The target is a phosphoribosyltransferase domain-containing protein.

Target sequence: MEKHFLDEETLIQDAFRLGVKILESGFRPTFIVGLWRGGSSVGIYVQECLQTLGVKTDHISLRTSYKGQPAYQSMVNNPEDIRVHGTQYLVENLNADDGLLIVDDVFSSGQNISAVLQRLKKHLKCNLPTDIRIATLYQKPSMNQTDFGPDYYLHETDDWLVFPYELTGLSIEEIAQHKPHVSPLLVHDLVETAPEA

Starting nanobody (VHH), numbered sequentially along the chain: DVQLVESGGGLVQPGGSLRLSCAASESVFRALQFAWYRQGPGEQRELVAVIFFFDMITYADSVKGRFTISRDNAKNMVYLLMSNLRPEDTAVYYCNRGENEPWGQGTQVTVSS

Predicted starting complex, target first:
Amino acid sequence: MEKHFLDEETLIQDAFRLGVKILESGFRPTFIVGLWRGGSSVGIYVQECLQTLGVKTDHISLRTSYKGQPAYQSMVNNPEDIRVHGTQYLVENLNADDGLLIVDDVFSSGQNISAVLQRLKKHLKCNLPTDIRIATLYQKPSMNQTDFGPDYYLHETDDWLVFPYELTGLSIEEIAQHKPHVSPLLVHDLVETAPEA
Amino acid sequence: DVQLVESGGGLVQPGGSLRLSCAASESVFRALQFAWYRQGPGEQRELVAVIFFFDMITYADSVKGRFTISRDNAKNMVYLLMSNLRPEDTAVYYCNRGENEPWGQGTQVTVSS
């Protein structure tokens, strides 16, 4: 099993590099959507980069959930089974002259982004921004289930990526080895069951 | 490098038709939207039509009902079918995936009156 553990400093630098890549392309977004999970984190660094370089944006973070509440994300294969939360602010504030930037940490199947786009199409209609772009740190082209991909990305990979903010699915040994400053915080005797992810 | 190449322009009589083509590289064609713009003599460039993901399309009011934008994913092509052409449609037509991209050379459409 090939897990690629990403370092915090490298991820932060890459997120700023992504921001510079967007700026250098000439795209000047007016609105950023960060997709929960990592798109919210990466989106913060991208926005800070763009703001520092003179590009002011509005923003929101969106999340998705799975219709029918499957036990695991891997059981969801259809974007119509994905609910999108938080779109009301976008419906109320976007119009055709906005530049919308959708940010995530990795573009894999693309189903979460597809669900967001379907929701925006349905509710915005003629107010849909005429320039919508996708930025991610990574993409997995072999996993892509859509007709589109990221307009901006830094890396391609087939590896299982473990982002600095991820603990779910790691063994205690993996956490101790790859996240040694976090490991001591987690070895406690917990008396309650955590919600399933 | 030019990533979008316009073609299909020409001289046409009023009431005639033309089909413009926009050839895209594979990477550019995976964008979420494509648009046709035009710039008449001494005028600013204006949006003509947009085709978005999931086949949503918008047109400028001046061309509604006369122009049709479409795409062919097998050929990485975007088209603009222009019918019932008028002298005021005379312009250089450009395709682009957004206003913030470099412009190509465009293709000239001339409607003689």

Every gain, loss or lack of change described here, like every structure, is computed rather than measured.

Binder F54, in CDR2, lies against target L117, Q118 and K121, and its backbone hydrogen-bonds to K121. What does F54W do?

Prediction: The mutant is expected to be a weaker binder, so the starting design remains the running best. W54 keeps target L117 and K121 but loses Q118 and the hydrogen bond. Binder F53 also leaves target L117, L128 and I132 for F148, suggesting that the larger ring displaces its neighbor.

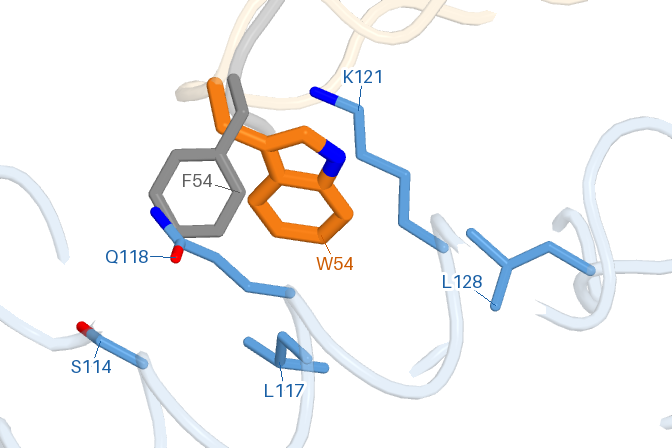
F54W near target L117, Q118 and K121, with the old side chain gray, the new one orange and target residues blue. Only one of the repeated predictions is pictured each time, with dashes for its possible hydrogen bonds; the text goes by what most predictions agree on, which may be fewer bonds.

In CDR3, binder N100 rests on target G26 and F27. How does N100T fare?

Prediction: A stronger binder is expected, and it becomes the running best. T100 hydrogen-bonds to the backbone of target G26, while binder R30 gains contact with target D147 and binder E101 loses its salt bridge to target R133. A small, neutral hydroxyl side chain may suit this target loop.

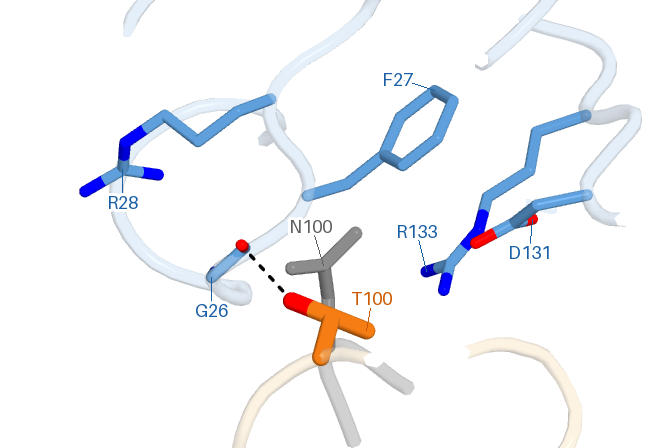
N100T beside target G26, F27 and R133.

Binder M56, in CDR2, touches target K121, K125 and L128. What follows from M56F?

Prediction: This mutant is expected to be a stronger binder and is carried forward. F56 meets the same residues, although binder F54 loses its backbone hydrogen bond to target K121. A rigid, flat ring probably covers the leucine and the lysines' hydrocarbon stems better than flexible methionine does.

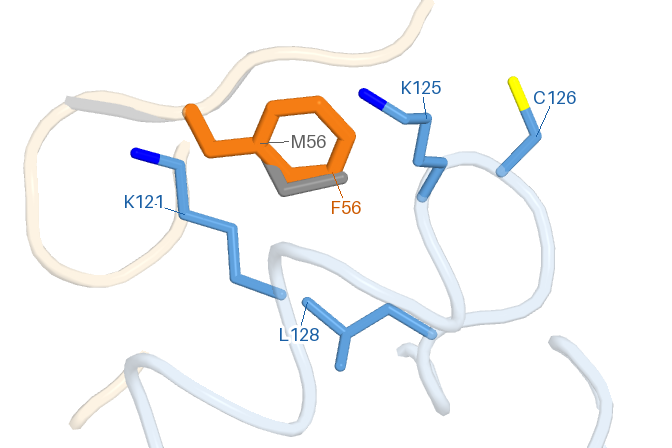
M56F among target K121, K125 and L128.

Binder F34, in CDR1, makes no lasting contact with the target. What is the effect of F34L?

Prediction: The expected result is a much weaker binder, so F34 stays. L34 makes no lasting contact either, yet binder F52 loses target P129, and binder T100 switches its hydrogen bond from target G26 to R133. Direct contacts do not explain the drop; F34 may support the binding loops from within the nanobody.

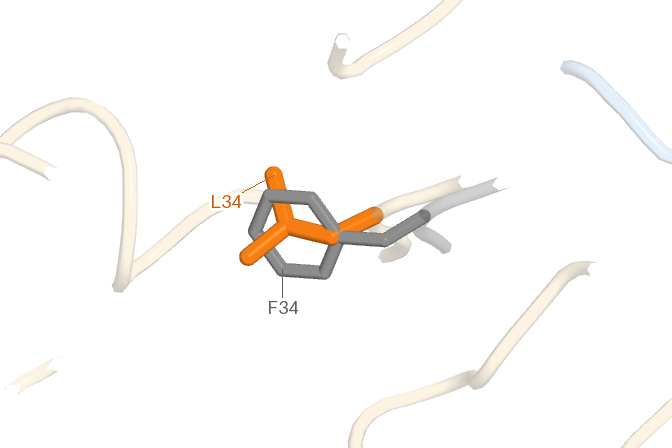
F34L, with no target residue close enough to be drawn.

The ring of binder F56 sits against target K121, K125 and L128. What happens with F56W?

Prediction: It is expected to be a much weaker binder and is set aside. W56 reaches target L117 and Q118 but leaves K125, while binder F53 loses target L117 and L128. The bulkier indole seems to intrude on the surface that F53 occupies.

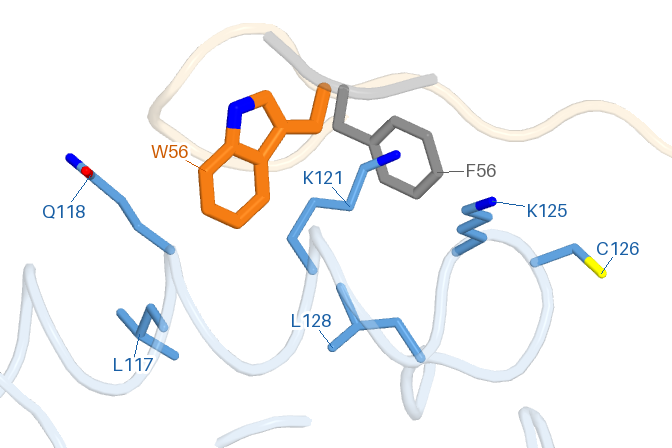
F56W with target L117, Q118, K121, K125 and L128.

Binder F53, in CDR2, covers a hydrophobic patch formed by target L117, L128 and I132. How does F53I compare?

Prediction: The substitution is expected to give a weaker binder, and F53 is retained. I53 touches only target F148, although binder F52 picks up target I132. The shorter, branched side chain probably cannot span the patch, despite being hydrophobic.

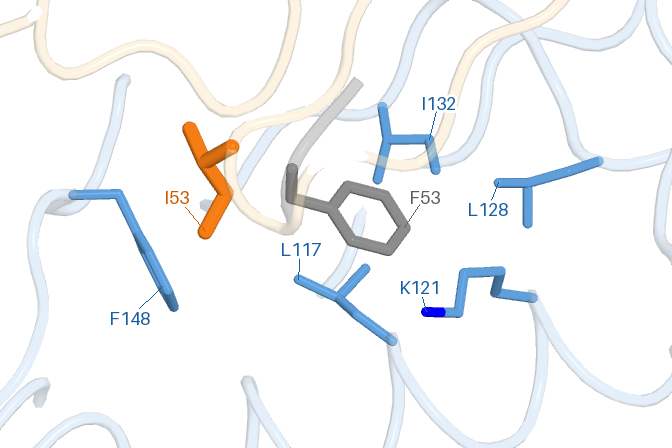
F53I near target L117, L128, I132 and F148.

Binder A31 in CDR1 grazes target D151, while in CDR2, V50 touches target T130 and F56 meets target K121, K125 and L128. What comes of A31H+V50S+F56E?

Prediction: A much weaker binder is expected, and none of the substitutions is kept. The mutant cannot be placed reliably on the target, so its contacts are unknown. Making the hydrophobic positions 50 and 56 polar is a plausible cause, but no substitution can be blamed individually.

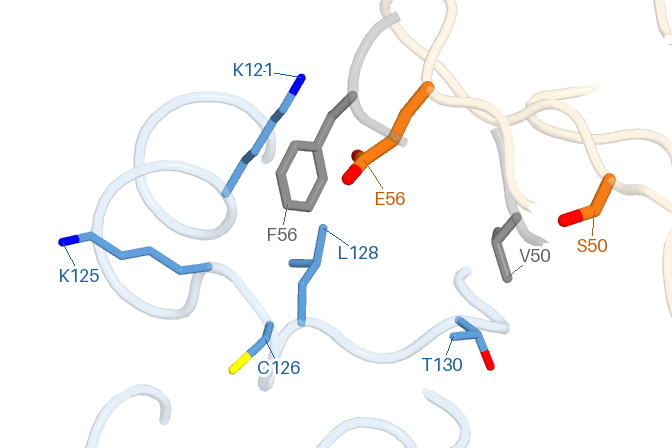
F56E and V50S with target K121, K125, L128 and T130.

With binder F56 lying across target K121, K125 and L128, what does F56I do?

Prediction: This is expected to be a much weaker binder, leaving the running best unchanged. I56 retains only target K121. Binder R30, Q33 and F53 also lose target F148, T130 and L128, respectively. Isoleucine branches close to the backbone and likely lacks the reach of either phenylalanine or methionine.

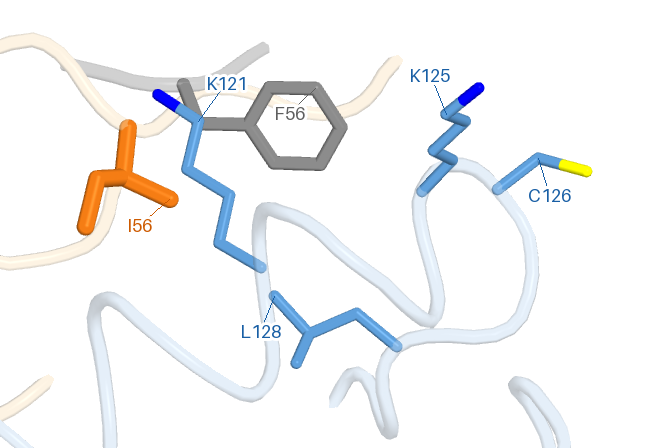
F56I beside target K121, K125 and L128.

F53Y adds a hydroxyl to the binder ring that contacts target L117, L128 and I132. What is the result?

Prediction: The mutant is expected to be a weaker binder and is dropped. Y53 leaves the patch to hydrogen-bond with target S114 and touch F148, while binder F54 loses target L117 and Q118. The hydroxyl may draw the ring toward a polar partner at the expense of nonpolar packing.

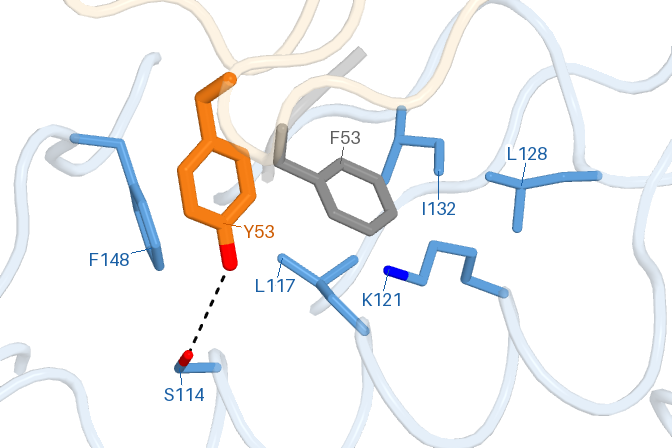
F53Y among target S114, L117, L128, I132 and F148.

Binder T100 hydrogen-bonds to the backbone of target G26. How does T100D fare?

Prediction: It is expected to make a much weaker binder, so T100 stays. D100 trades that bond for a salt bridge with target R133, which loses its packing against binder R97. Aspartate cannot donate a hydrogen bond as threonine can, and the new bridge may not repay the cost of partly burying a charge.

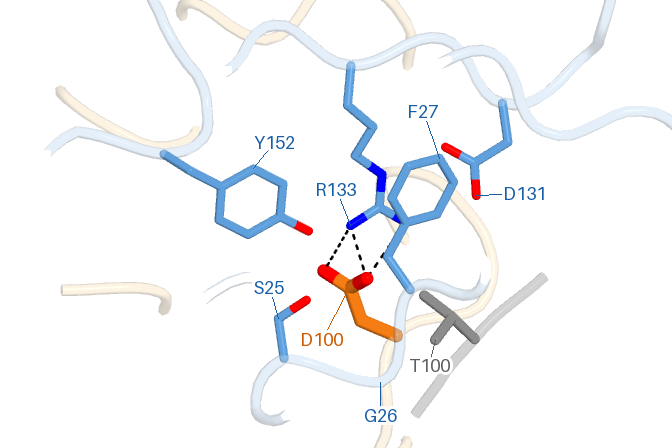
T100D near target G26, D131 and R133.

Binder R30, in CDR1, hydrogen-bonds to the backbone of target T146 and F148 and leans on F148. In CDR3, binder E99 and E101 only brush target D131 and S25, respectively. What does R30M+E99P+E101D do?

Prediction: The combination is expected to be a stronger binder and becomes the running best. M30 lies against target D147 and F148 and forms a backbone-to-backbone hydrogen bond with G149. Binder P99 rests on target D131, and binder D101 forms a salt bridge with target R133. Proline may stiffen CDR3 while removing a negative charge near D131, but the three contributions cannot be separated.

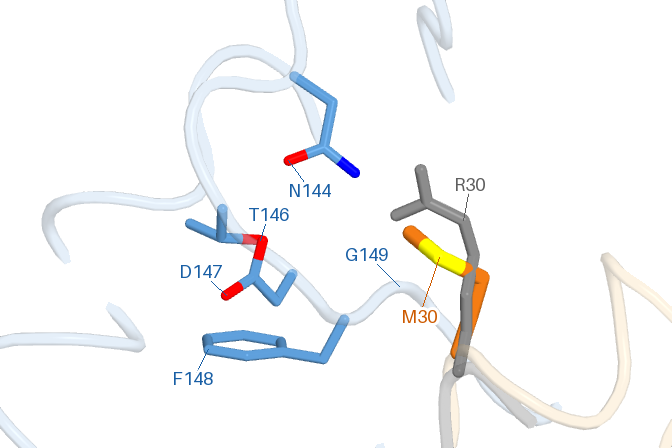
R30M beside target T146, D147, F148 and G149.

Binder I57, in CDR2, has no consistent partner on the target. What follows from I57T?

Prediction: An about equally strong binder is expected, and the running best keeps I57. T57 has no consistent partner either. This side chain probably points away from the interface, where added polarity matters little.

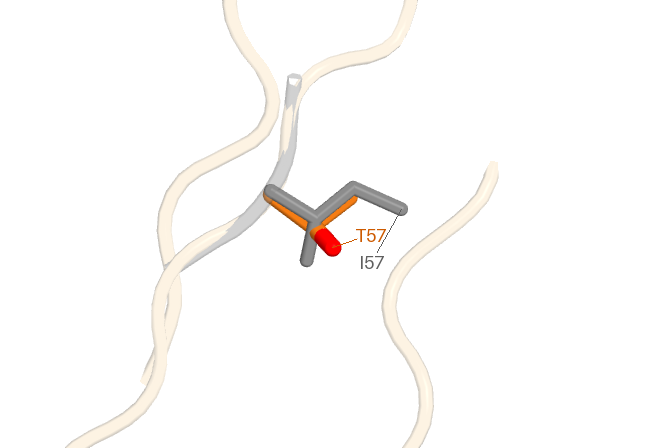
I57T, with no target residue near enough to show.

Binder M30 touches target D147 and F148 and bonds to G149 through its backbone, binder A31 skims target F148 and D151, and binder I57 has no stable contact. How does M30K+A31P+I57T compare?

Prediction: The mutant is expected to be neither a stronger nor a weaker binder and is not adopted. K30, P31 and T57 reproduce the old contact pattern, while binder F53 gains target K121 and binder P99 loses target D131. Lysine's long stem can probably stand in for methionine, and the backbone bond survives the swap.

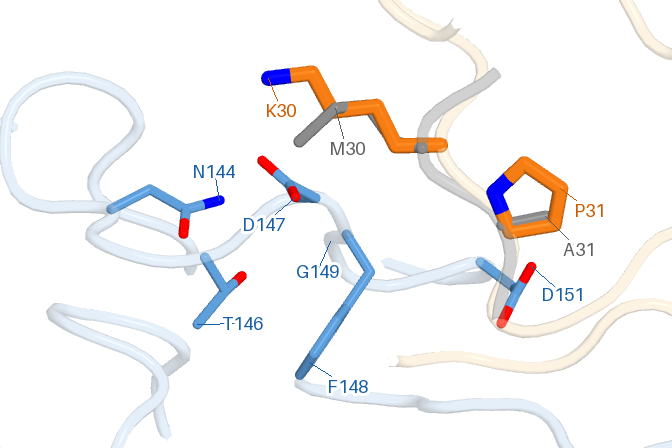
M30K and A31P with target D147, F148, G149 and D151.

In the running best, binder F54 contacts target S114, L117, Q118 and F148. What happens with F54M?

Prediction: A weaker binder is expected, so F54 remains. M54 reaches only target Q118, and binder F53 loses target L128 and I132. Together with F54W, this suggests that a phenyl ring both fits against the target helix and holds its neighbor in place.

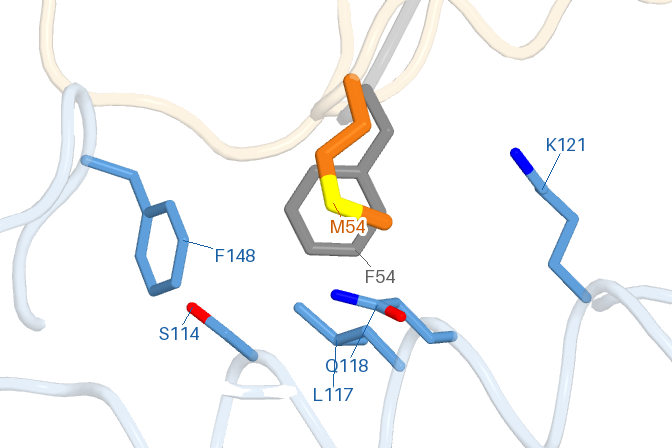
F54M near target S114, L117, Q118 and F148.

Binder F53 sits on target L117, L128 and I132. In CDR3, binder G98 lightly touches target D131 and R133, and binder P99 rests on that same aspartate. What is the effect of F53L+G98N+P99Y?

Prediction: This mutant is expected to be a much weaker binder and is discarded. No dependable arrangement of the complex emerges. Losing the F53 ring could contribute, as could reshaping CDR3 by replacing its glycine and proline, but the cause is unresolved.

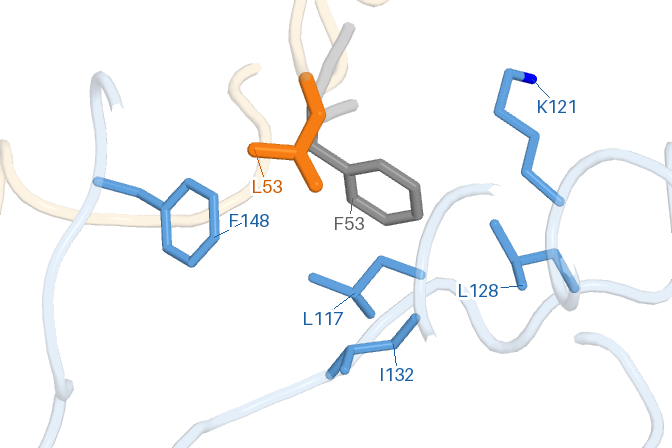
F53L with target L117, L128 and I132.

Binder T100 now makes only glancing contact with target S25, G26, F27, D131 and R133. What does T100F do?

Prediction: The substitution is expected to yield a weaker binder, and threonine is kept. F100 settles against target F27 and R28, so added contact alone does not explain the outcome. A large ring may fit this mostly polar site less comfortably than a small, neutral side chain.

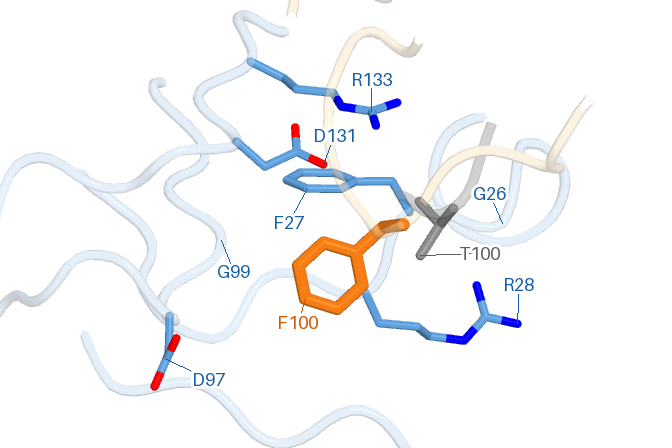
T100F beside target G26, F27, R28 and R133.

Binder L32, in CDR1, nestles among target L117, I132, I134 and F148. Binder F53 covers target L117, L128 and I132, and binder G98 grazes target D131 and R133. How does L32R+F53E+G98S fare?

Prediction: A much weaker binder is expected, and the running best stands. The modelled complex is too uncertain for contacts to be assigned. Placing charged side chains on the hydrophobic patch is probably costly, though their effects cannot be separated from each other or from G98S.

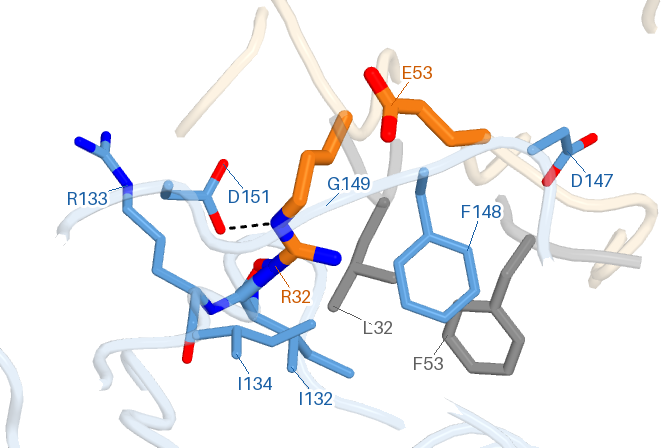
L32R and F53E near target I132, I134 and F148.

With M30, P99 and D101 now in the binder, its F56 still touches target K121, K125 and L128. What does F56I do in this background?

Prediction: Once again the mutant is expected to be a much weaker binder, and F56 stays. I56 holds only target K121, and binder P99 loses target D131. The same loss of target K125 and L128 in both backgrounds supports the idea that isoleucine is too short here.

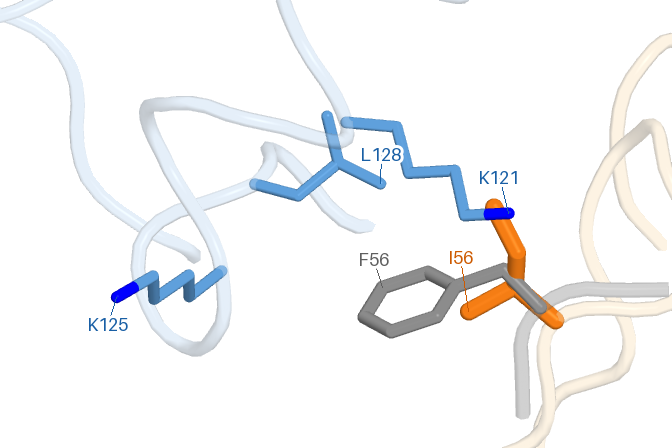
F56I with target K121, K125 and L128.

The best design overall carries R30M+M56F+E99P+N100T+E101D. It is expected to be a much stronger binder than the starting nanobody, and its interface is predicted with confidence.

Final sequence: DVQLVESGGGLVQPGGSLRLSCAASESVFMALQFAWYRQGPGEQRELVAVIFFFDFITYADSVKGRFTISRDNAKNMVYLLMSNLRPEDTAVYYCNRGPTDPWGQGTQVTVSS

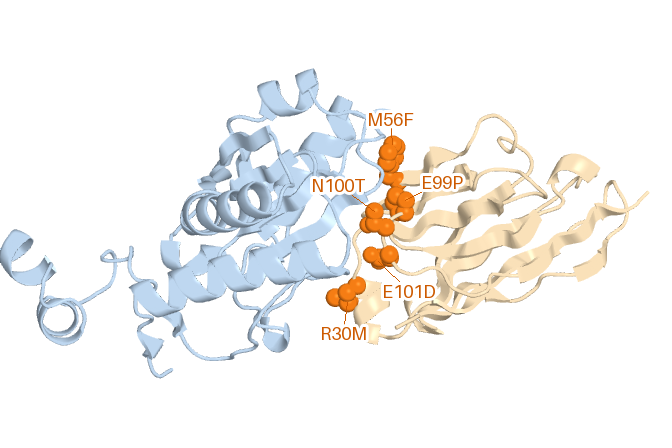
The whole final complex, with the target pale blue, the binder pale orange and the side chains that differ from the start as orange spheres.

Against this target, the predictions favor a closely fitted hydrophobic center. Binder L32 and F53 cover the patch formed by target L117, L128, I132, I134 and F148. Binder F54 lies along the target helix at S114, L117 and Q118, and binder F56 spans target K121, K125 and L128. Phenylalanine is favored over every alternative tried at positions 53, 54 and 56. Binder F52 adds packing and binder Q33 hydrogen-bonds to the backbone of target I132, though neither is tested by substitution.

Around that center, the predictions favor small, neutral threonine at binder position 100 and, as a group, M30, P99 and D101. Binder D101 and R97 form salt bridges with target R133 and D151, respectively. Binder position 57 tolerates threonine, and lysine at 30 with proline at 31 is tolerated alongside it.

They argue against larger, nonaromatic or more polar replacements for the tested CDR2 rings, against combinations that put charge into the hydrophobic center, and against aspartate or a bulky ring at position 100. They also favor keeping binder F34, which appears to matter despite having no lasting contact with the target.